Biochemist: The target is a DUF5667 domain-containing protein from the Parcubacteria group, possibly just one domain of it. The site is mostly helical, with a few loop residues, and mixes hydrophobic and charged side chains. The binder is a nanobody, and numbering is sequential along each chain.

Target: MGEEIPNEERMIEQSEVIELLRTRGIDDPEVKEFVLKWTTQQETLATEAGTARASITFNISRSELYLAVGDKDGALQALEDARVQAHQEGEIELYNQIMIKMDEVEEK

Starting nanobody: QVQLQESGGGSVQAGGSLKLSCAASGRTFSELVMGWFRQAPGQDREFVATISLLGFTSYADSVKGRFTISRDNAKNTGYLQMNSLKPEDTAVYYCAAGQAFMFRSASLYDYWGQGTQVTVSS

Folding the sequences together gives this model.
């Protein structure tokens, strides 16, 4: 068999990032580094997939980070970007899900 | 430590174009998220655009479709191409950089330039 390549880097779950933002805050250098790693992973995945759905999903995930740091306007803008793209690409189910999320963010 | 310097500002008639540059020194620019903010007289500083390490972008609604943020990591420089300029775009434009995420809030960026004036006349 060929040489085994170890996988030493794990995928960071979004829930881990959100929990750290909520409990330790964005000003903590370790949290900043963790957010950067997660963002790089997500952007890389979206770029490698090369699909509209991957880009829309990334923008939905971005909105959650904005909410975690109290940036409601940033969250709504990320969701609006996702919604416009979902409409343009005919992603009806995602479009409807995004609309529901936007209503929830606006009411809070 | 990172130092940022804006250039390319000036006066232009409405409908015109300008391209701003933000030169970074000290730290490798490719490790930084970069953004542009602006402040008109008597107004709060306003988010304009941000670009991630891998080139994903976000824009304020007021400039979307007219402005384009970009970066050249080999030159440690960010850019803001401003087309179809309006008098409402008149402001001091600031380059900002940080390590974490393409945030839209000025308070989450660690490094700032001194600003460059853009004036758009009717």
């Amino acid at each position: 068999m060929g040489e085994e390549i170890p996988n030493e880097e794990r995928m960071i779950e979004q829930s881990e990032v959100i929990e750290l933002l909520r409990t330790r805050g964005i000003d903590d250098p370790e949290v900043k580094e963790f957010v950067l790693k997660w963002t790089t992973q997500q952007e890389t995945l979206a770029t490698e997939a090369g699909t509209a759905r991957a880009s829309i999903t990334f923008n939905i995930s971005r909105s959650e980070l904005y909410l975690a740091v109290g940036d409601k306007d940033g969250a709504l803008q990320a969701l609006e970007d996702a919604r416009v793209q979902a409409h343009q690409e005919g992603e009806i189910e995602l479009y409807n899900q995004i609309m529901i999320k936007m209503d929830e963010v606006e009411e809070k | 430590q990172v130092q940022l310097q804006e250039s390319g500002g000036g006066s232009v008639q409405a409908g015109g174009s300008l391209k701003l540059s933000c030169a970074a020194s000290g730290r490798t620019f490719s490790e930084l998220v970069m953004g542009w903010f602006r402040q008109a007289p008597g107004q709060d500083r306003e988010f304009v655009a941000t670009i991630s390490l891998l080139g994903f972008t976000s824009y304020a609604d007021s400039v979307k479709g007219r402005f384009t943020i970009s970066r050249d990591n080999a030159k440690n420089t960010g850019y803001l191409q401003m087309n179809s300029l309006k008098p409402e775009d008149t402001a001091v434009y600031y380059c900002a950089a940080g390590q974490a995420f393409m945030f839209r809030s000025a308070s989450l960026y660690d490094y700032w330039g001194q600003g460059t004036q853009v004036t758009v006349s009717s």

Structural biologist: Every structure and binding effect here is computed, and nothing is measured. At the start, the binder's CDR2 lies against target E43 and F58, while its CDR3 covers a patch including target I26, L65, Y66 and V69.

Biochemist: The first candidate has L54P and F56V, both in CDR2. How does it fare?

Structural biologist: It is strongly disfavored by the calculation. Binder L54 and F56 both pack against target E43, and F56 also against target F58. The candidate has no reliable pose, so I can only infer that a smaller side chain or a stiffer loop fits poorly.

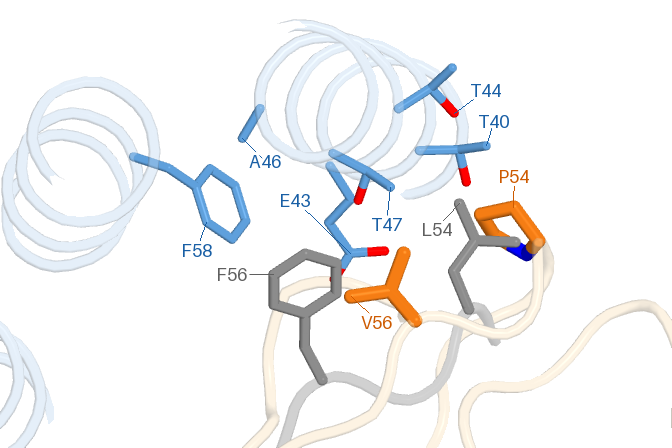
L54P and F56V near target E43 and F58, with old side chains gray, new ones orange and target residues blue. Each close-up shows one of several predicted models, with close polar atoms joined by dashes; the text counts only contacts that most of the models share.

Biochemist: What about L54H in CDR2, with F103I and R104N in CDR3?

Structural biologist: They are predicted to impair binding severely, and no dependable complex emerges. Besides L54's contact with target E43, they put at risk F103's packing on target I26, Y66 and V69, and R104's on target Y66 and G74. The shorter CDR3 replacements may not span that surface.

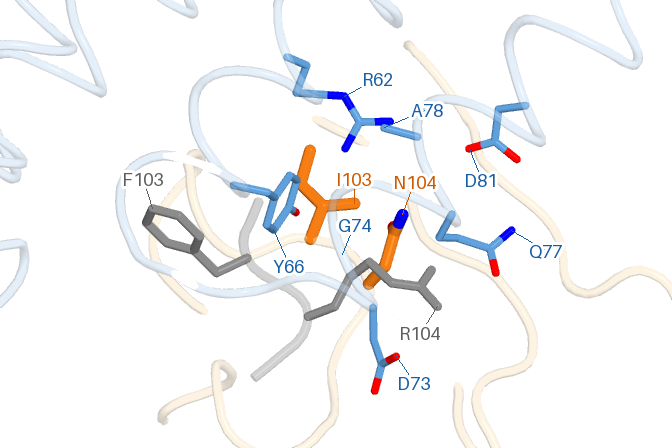
R104N and F103I near target Y66, D73 and G74.

Biochemist: And L53P and S58N in CDR2, with A100G in CDR3?

Structural biologist: These are predicted to improve binding greatly, making this the running best. Binder S58 only grazes the target, whereas N58 hydrogen-bonds to target Y66, Q77 and the backbone of G74. An amide can both donate and accept hydrogen bonds, which suits that polar spot. Binder positions 53 and 100 touch lightly before and after, so N58 is the likeliest cause, though it isn't isolated.

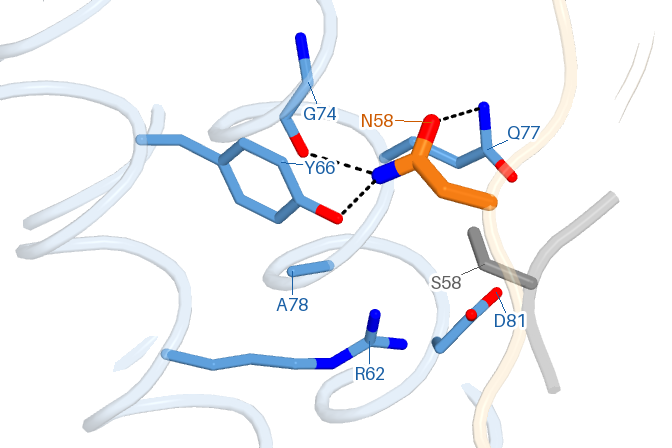
S58N beside target Y66, G74 and Q77.

Biochemist: Building on that, what do N58I and Y59F do in CDR2?

Structural biologist: The pair is predicted to be very harmful. No trustworthy pose remains, but isoleucine cannot make N58's side-chain hydrogen bonds. Binder Y59 bonds to target Q77 through its backbone, which phenylalanine could also do, so I suspect N58I more.

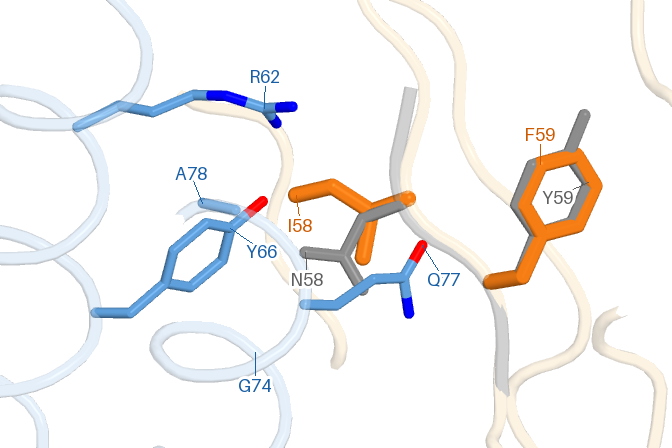
N58I and Y59F laid onto the earlier design's pose, near target Y66 and Q77.

Biochemist: Suppose we take L54G in CDR2, with G98V and M102P in CDR3.

Structural biologist: That combination is heavily disfavored by the calculation. Binder G54 gives up most contact with target E43, and V98 just brushes target K32. P102 keeps the backbone hydrogen bond to target Y66 but loses methionine's packing on target R62. Binder N58 also trades its bond to Y66 for one to R62, so a disturbed CDR2 may contribute.

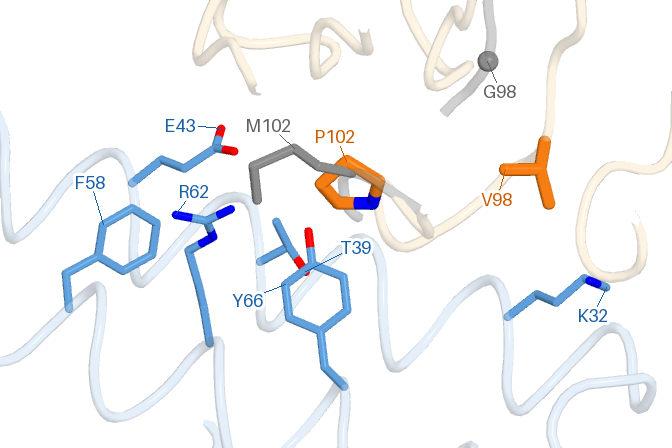
M102P and G98V with target K32, R62 and Y66.

Biochemist: How about Q99E, M102P and L108Y, all in CDR3?

Structural biologist: They are predicted to be helpful, and become the running best. Binder E99 now packs on target L36, and the larger Y108 reaches target K32 while keeping I26. P102 retains the bond to target Y66 and may stiffen the loop. Meanwhile binder F56 moves from target E43 and F58 onto R62, Y66 and A78, and binder S52 loses its bond to E43. The credit belongs to the set.

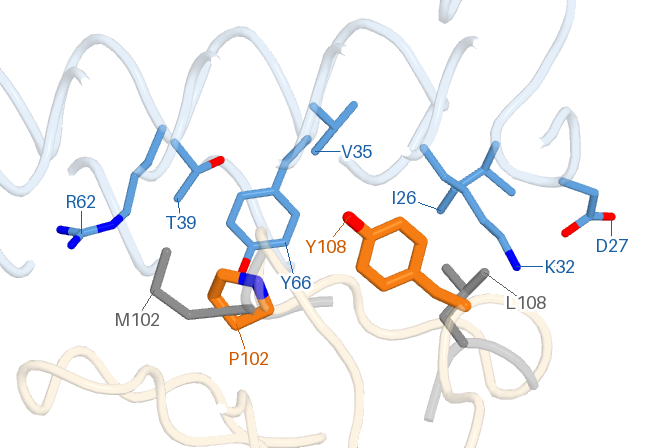
M102P and L108Y with target I26, K32, R62 and Y66.

Biochemist: What happens with L54K in CDR2, plus the reversions E99Q and P102M?

Structural biologist: Binding is predicted to be badly impaired. The changes touch binder contacts with target E43, L36 and Y66, respectively. Lysine might seem a natural partner for E43, but there is no credible pose in which to look for a salt bridge.

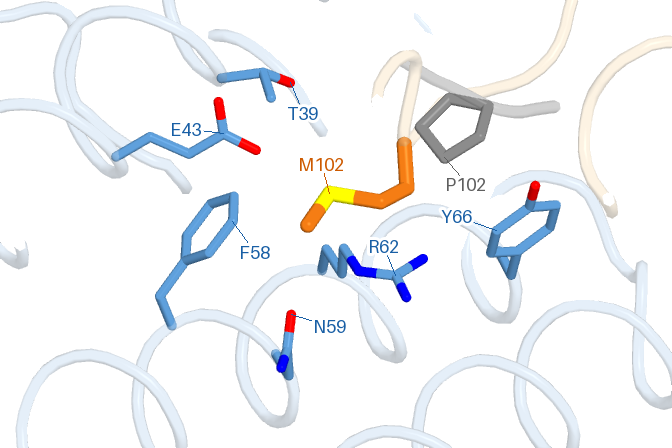
P102M near target R62 and Y66.

Biochemist: And Y59R in CDR2, with F101W and R104H in CDR3?

Structural biologist: The calculation strongly disfavors them and cannot place the binder with confidence. In the running best, binder F101 nestles among target W38, R62, L65 and Y66, where tryptophan may be too bulky. Binder R104 forms a salt bridge with target D71, which a shorter, mostly neutral histidine would struggle to keep. Y59's backbone bond to target Q77 is also at stake.

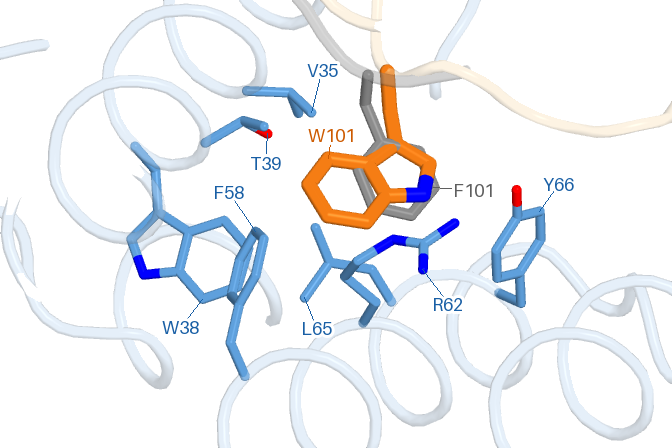
F101W among target W38, R62, L65 and Y66.

Biochemist: What if R104H comes with N58L in CDR2 and G100L in CDR3?

Structural biologist: That is predicted to be very harmful, and the pose is again uncertain. Leucine cannot reproduce binder N58's hydrogen bonds, and the salt bridge to target D71 is threatened. Binder G100 sits close to target L36 and T39, where leucine may not have room.

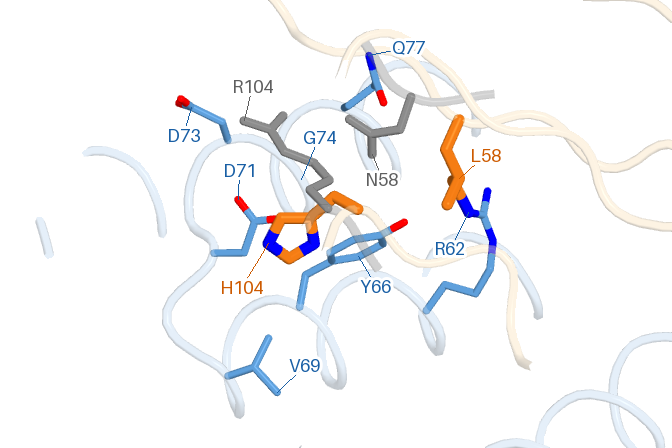
R104H and N58L near target Y66, D71 and Q77.

Biochemist: What do E99Q and P102M do by themselves?

Structural biologist: They are disfavored by the calculation. Binder Q99 still packs on target L36, and M102 regains target R62. However, binder F56 leaves target Y66 and A78, and binder D110 loses a salt bridge to target K32. So E99, P102 or both seem to support contacts elsewhere. The loss is milder than with L54K included, suggesting that lysine adds its own damage.

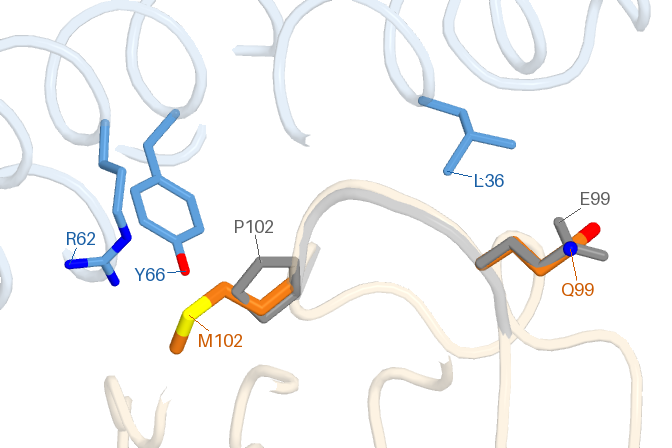
P102M and E99Q with target L36, R62 and Y66.

Biochemist: Take S52H in CDR2, with F101V and P102F in CDR3.

Structural biologist: Together they are predicted to impair binding sharply, leaving no convincing pose. Valine probably underfills binder F101's place by target L65 and Y66. The other changes add rings where binder S52 skims target E43 and R62 and where P102 bonds to Y66, so crowding is possible too.

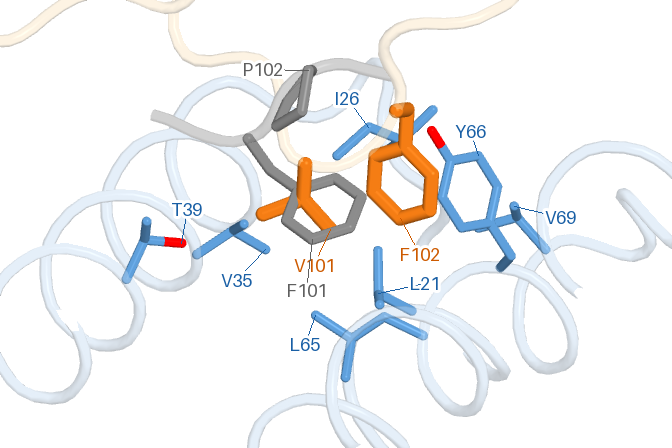
F101V and P102F near target V35, L65 and Y66.

Biochemist: And S52L with L54I, within CDR2?

Structural biologist: The prediction is that they are harmful. Binder I54 packs on target E43 as leucine does, and L52 gains target F58. But binder F56 shifts toward that same residue and off target Y66 and A78, apparently a poor exchange.

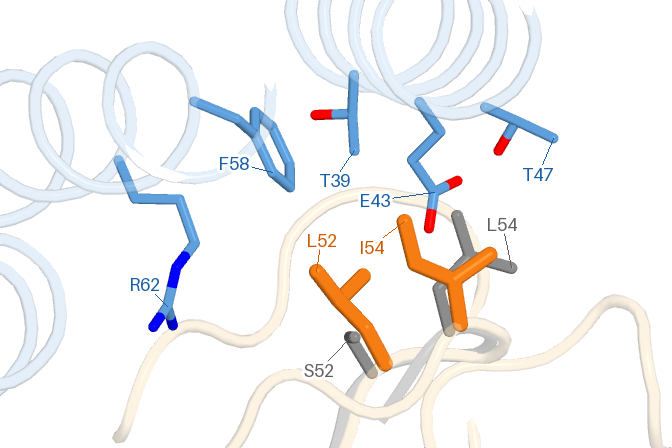
L54I and S52L beside target E43 and F58.

Biochemist: How do F56L and Y59K in CDR2 fare with F101M in CDR3?

Structural biologist: They are strongly disfavored by the calculation, with no reliable complex to inspect. Binder F56 and F101 both pack on target R62 and Y66, and aliphatic replacements may not match their flat rings. I can't separate that from lysine replacing binder Y59 beside target Q77.

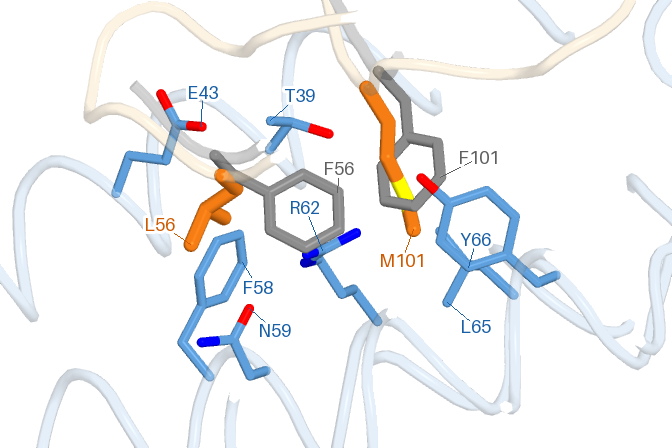
F101M and F56L near target N59, R62, L65 and Y66.

Biochemist: What about F56M and T57S in CDR2, with E99D in CDR3?

Structural biologist: A large impairment of binding is predicted. Binder M56 keeps only target R62, losing the ring's packing on target N59, Y66 and A78. Binder S57 stays marginal and D99 still packs on target L36, so the missing ring is the most visible explanation.

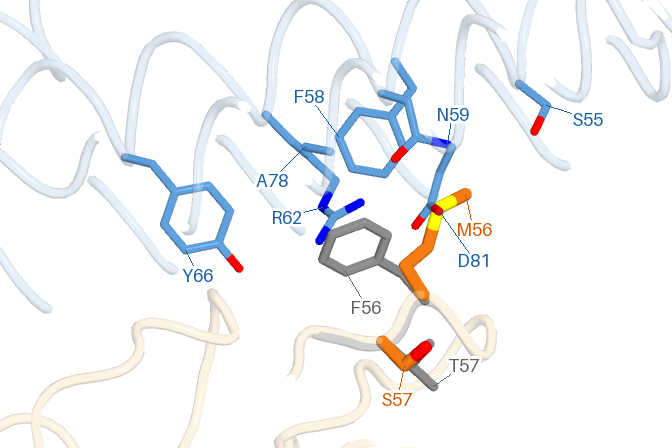
F56M and T57S near target R62, Y66, A78 and D81.

Biochemist: And L54G in CDR2 with G98V in CDR3, on the present running best?

Structural biologist: Here they are predicted to improve binding, and both are carried forward. Binder G54 has little contact with target E43 and V98 little with target K32, but binder Y108 gains a backbone hydrogen bond to K32. The earlier, heavily disfavored candidate with this pair differs only in lacking E99 and Y108, so the effect evidently depends on the surrounding sequence.

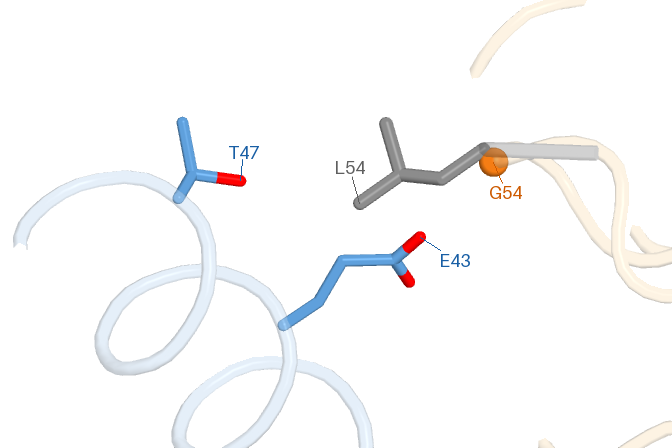
L54G beside target E43 and T47.

Biochemist: What follows from N58A in CDR2, with Y108E and D110E in CDR3?

Structural biologist: They are predicted to be highly harmful. The pose shifts, and binder A58 loses the hydrogen bonds to target Y66, G74 and Q77. Binder E108 forms a salt bridge with target K32, but gives up packing on I26 and approaches the like-charged D27. Binder E110, though still acidic, loses D110's bridge to K32.

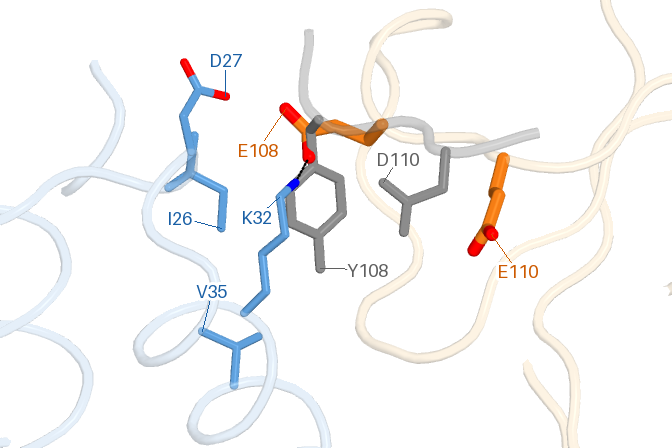
Y108E and D110E near target I26, D27 and K32.

Biochemist: And P53I and Y59M in CDR2, with Y108N in CDR3?

Structural biologist: These are predicted to be harmless but no help, so the running best stands. Binder M59 keeps the backbone bond to target Q77, which needs no particular side chain. Binder N108 loses most contact with target I26 and K32, while I53 gains packing on target E43, and the two may offset each other.

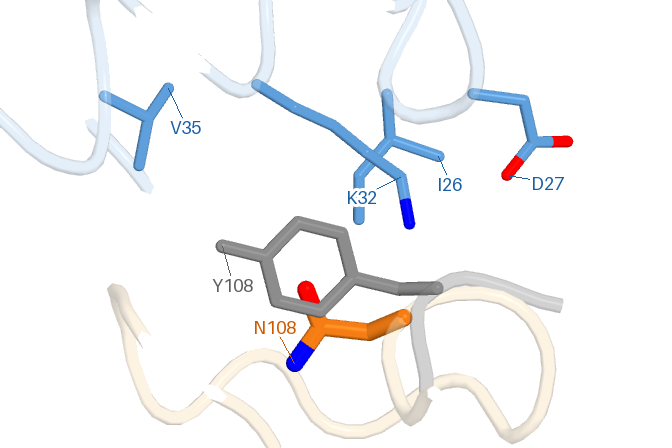
Y108N near target I26 and K32.

Biochemist: How about F56S in CDR2, with P102L and D110N in CDR3?

Structural biologist: The calculation disfavors them. Binder S56 makes only glancing contacts, and N110 reduces the salt bridge with target K32 to a hydrogen bond. Binder L102 adds packing on target R62, and binder S52 and T57 gain hydrogen bonds, which may cushion the loss.

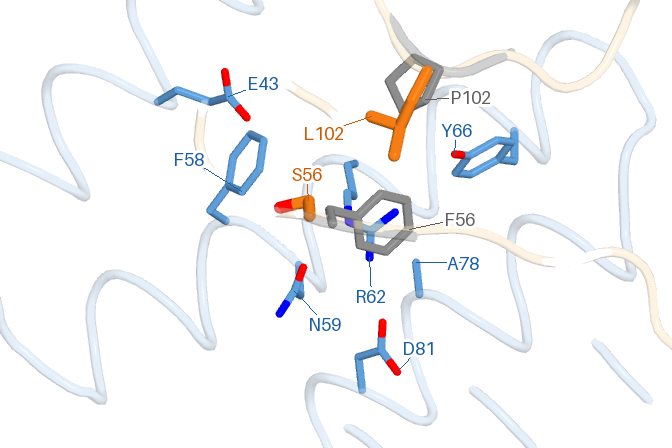
F56S and P102L near target N59, R62, Y66 and A78.

Biochemist: Which design comes out best overall?

Structural biologist: The one carrying L53P, L54G, S58N, G98V, Q99E, A100G, M102P and L108Y. It is predicted to bind far better than the start, with a confidently modelled interface.

Its sequence is: QVQLQESGGGSVQAGGSLKLSCAASGRTFSELVMGWFRQAPGQDREFVATISPGGFTNYADSVKGRFTISRDNAKNTGYLQMNSLKPEDTAVYYCAAVEGFPFRSASYYDYWGQGTQVTVSS

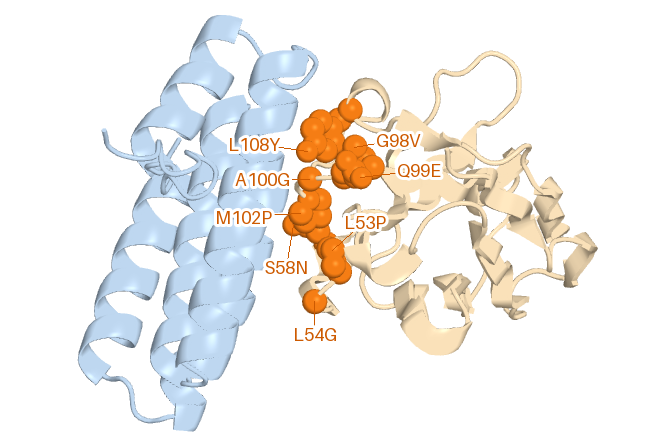
The final complex, with the target pale blue, the binder pale orange and side chains that differ from the start as orange spheres.

Biochemist: So what does this target want from a binder?

Structural biologist: The predictions favor surrounding target Y66 with phenylalanines: binder F56 toward target R62 and A78, F101 toward W38 and L65, and F103 toward L21, I26 and V69. They favor an amide at binder position 58 for hydrogen bonds to target Y66, G74 and Q77, arginine at 104 for target D71, and aspartate at 110 for target K32. Binder E99 and P102 are favored as a pair. Positions 59 and 108 look more tolerant, though tyrosine at 108 covers target I26 and K32.

They argue against replacing those phenylalanines or R104, a nonpolar residue at binder 58, lysine at 54, an acid facing target D27, and changes that draw F56 off target Y66. Most of this rests on changes made in groups, so the evidence for any single residue is weaker than for the combination.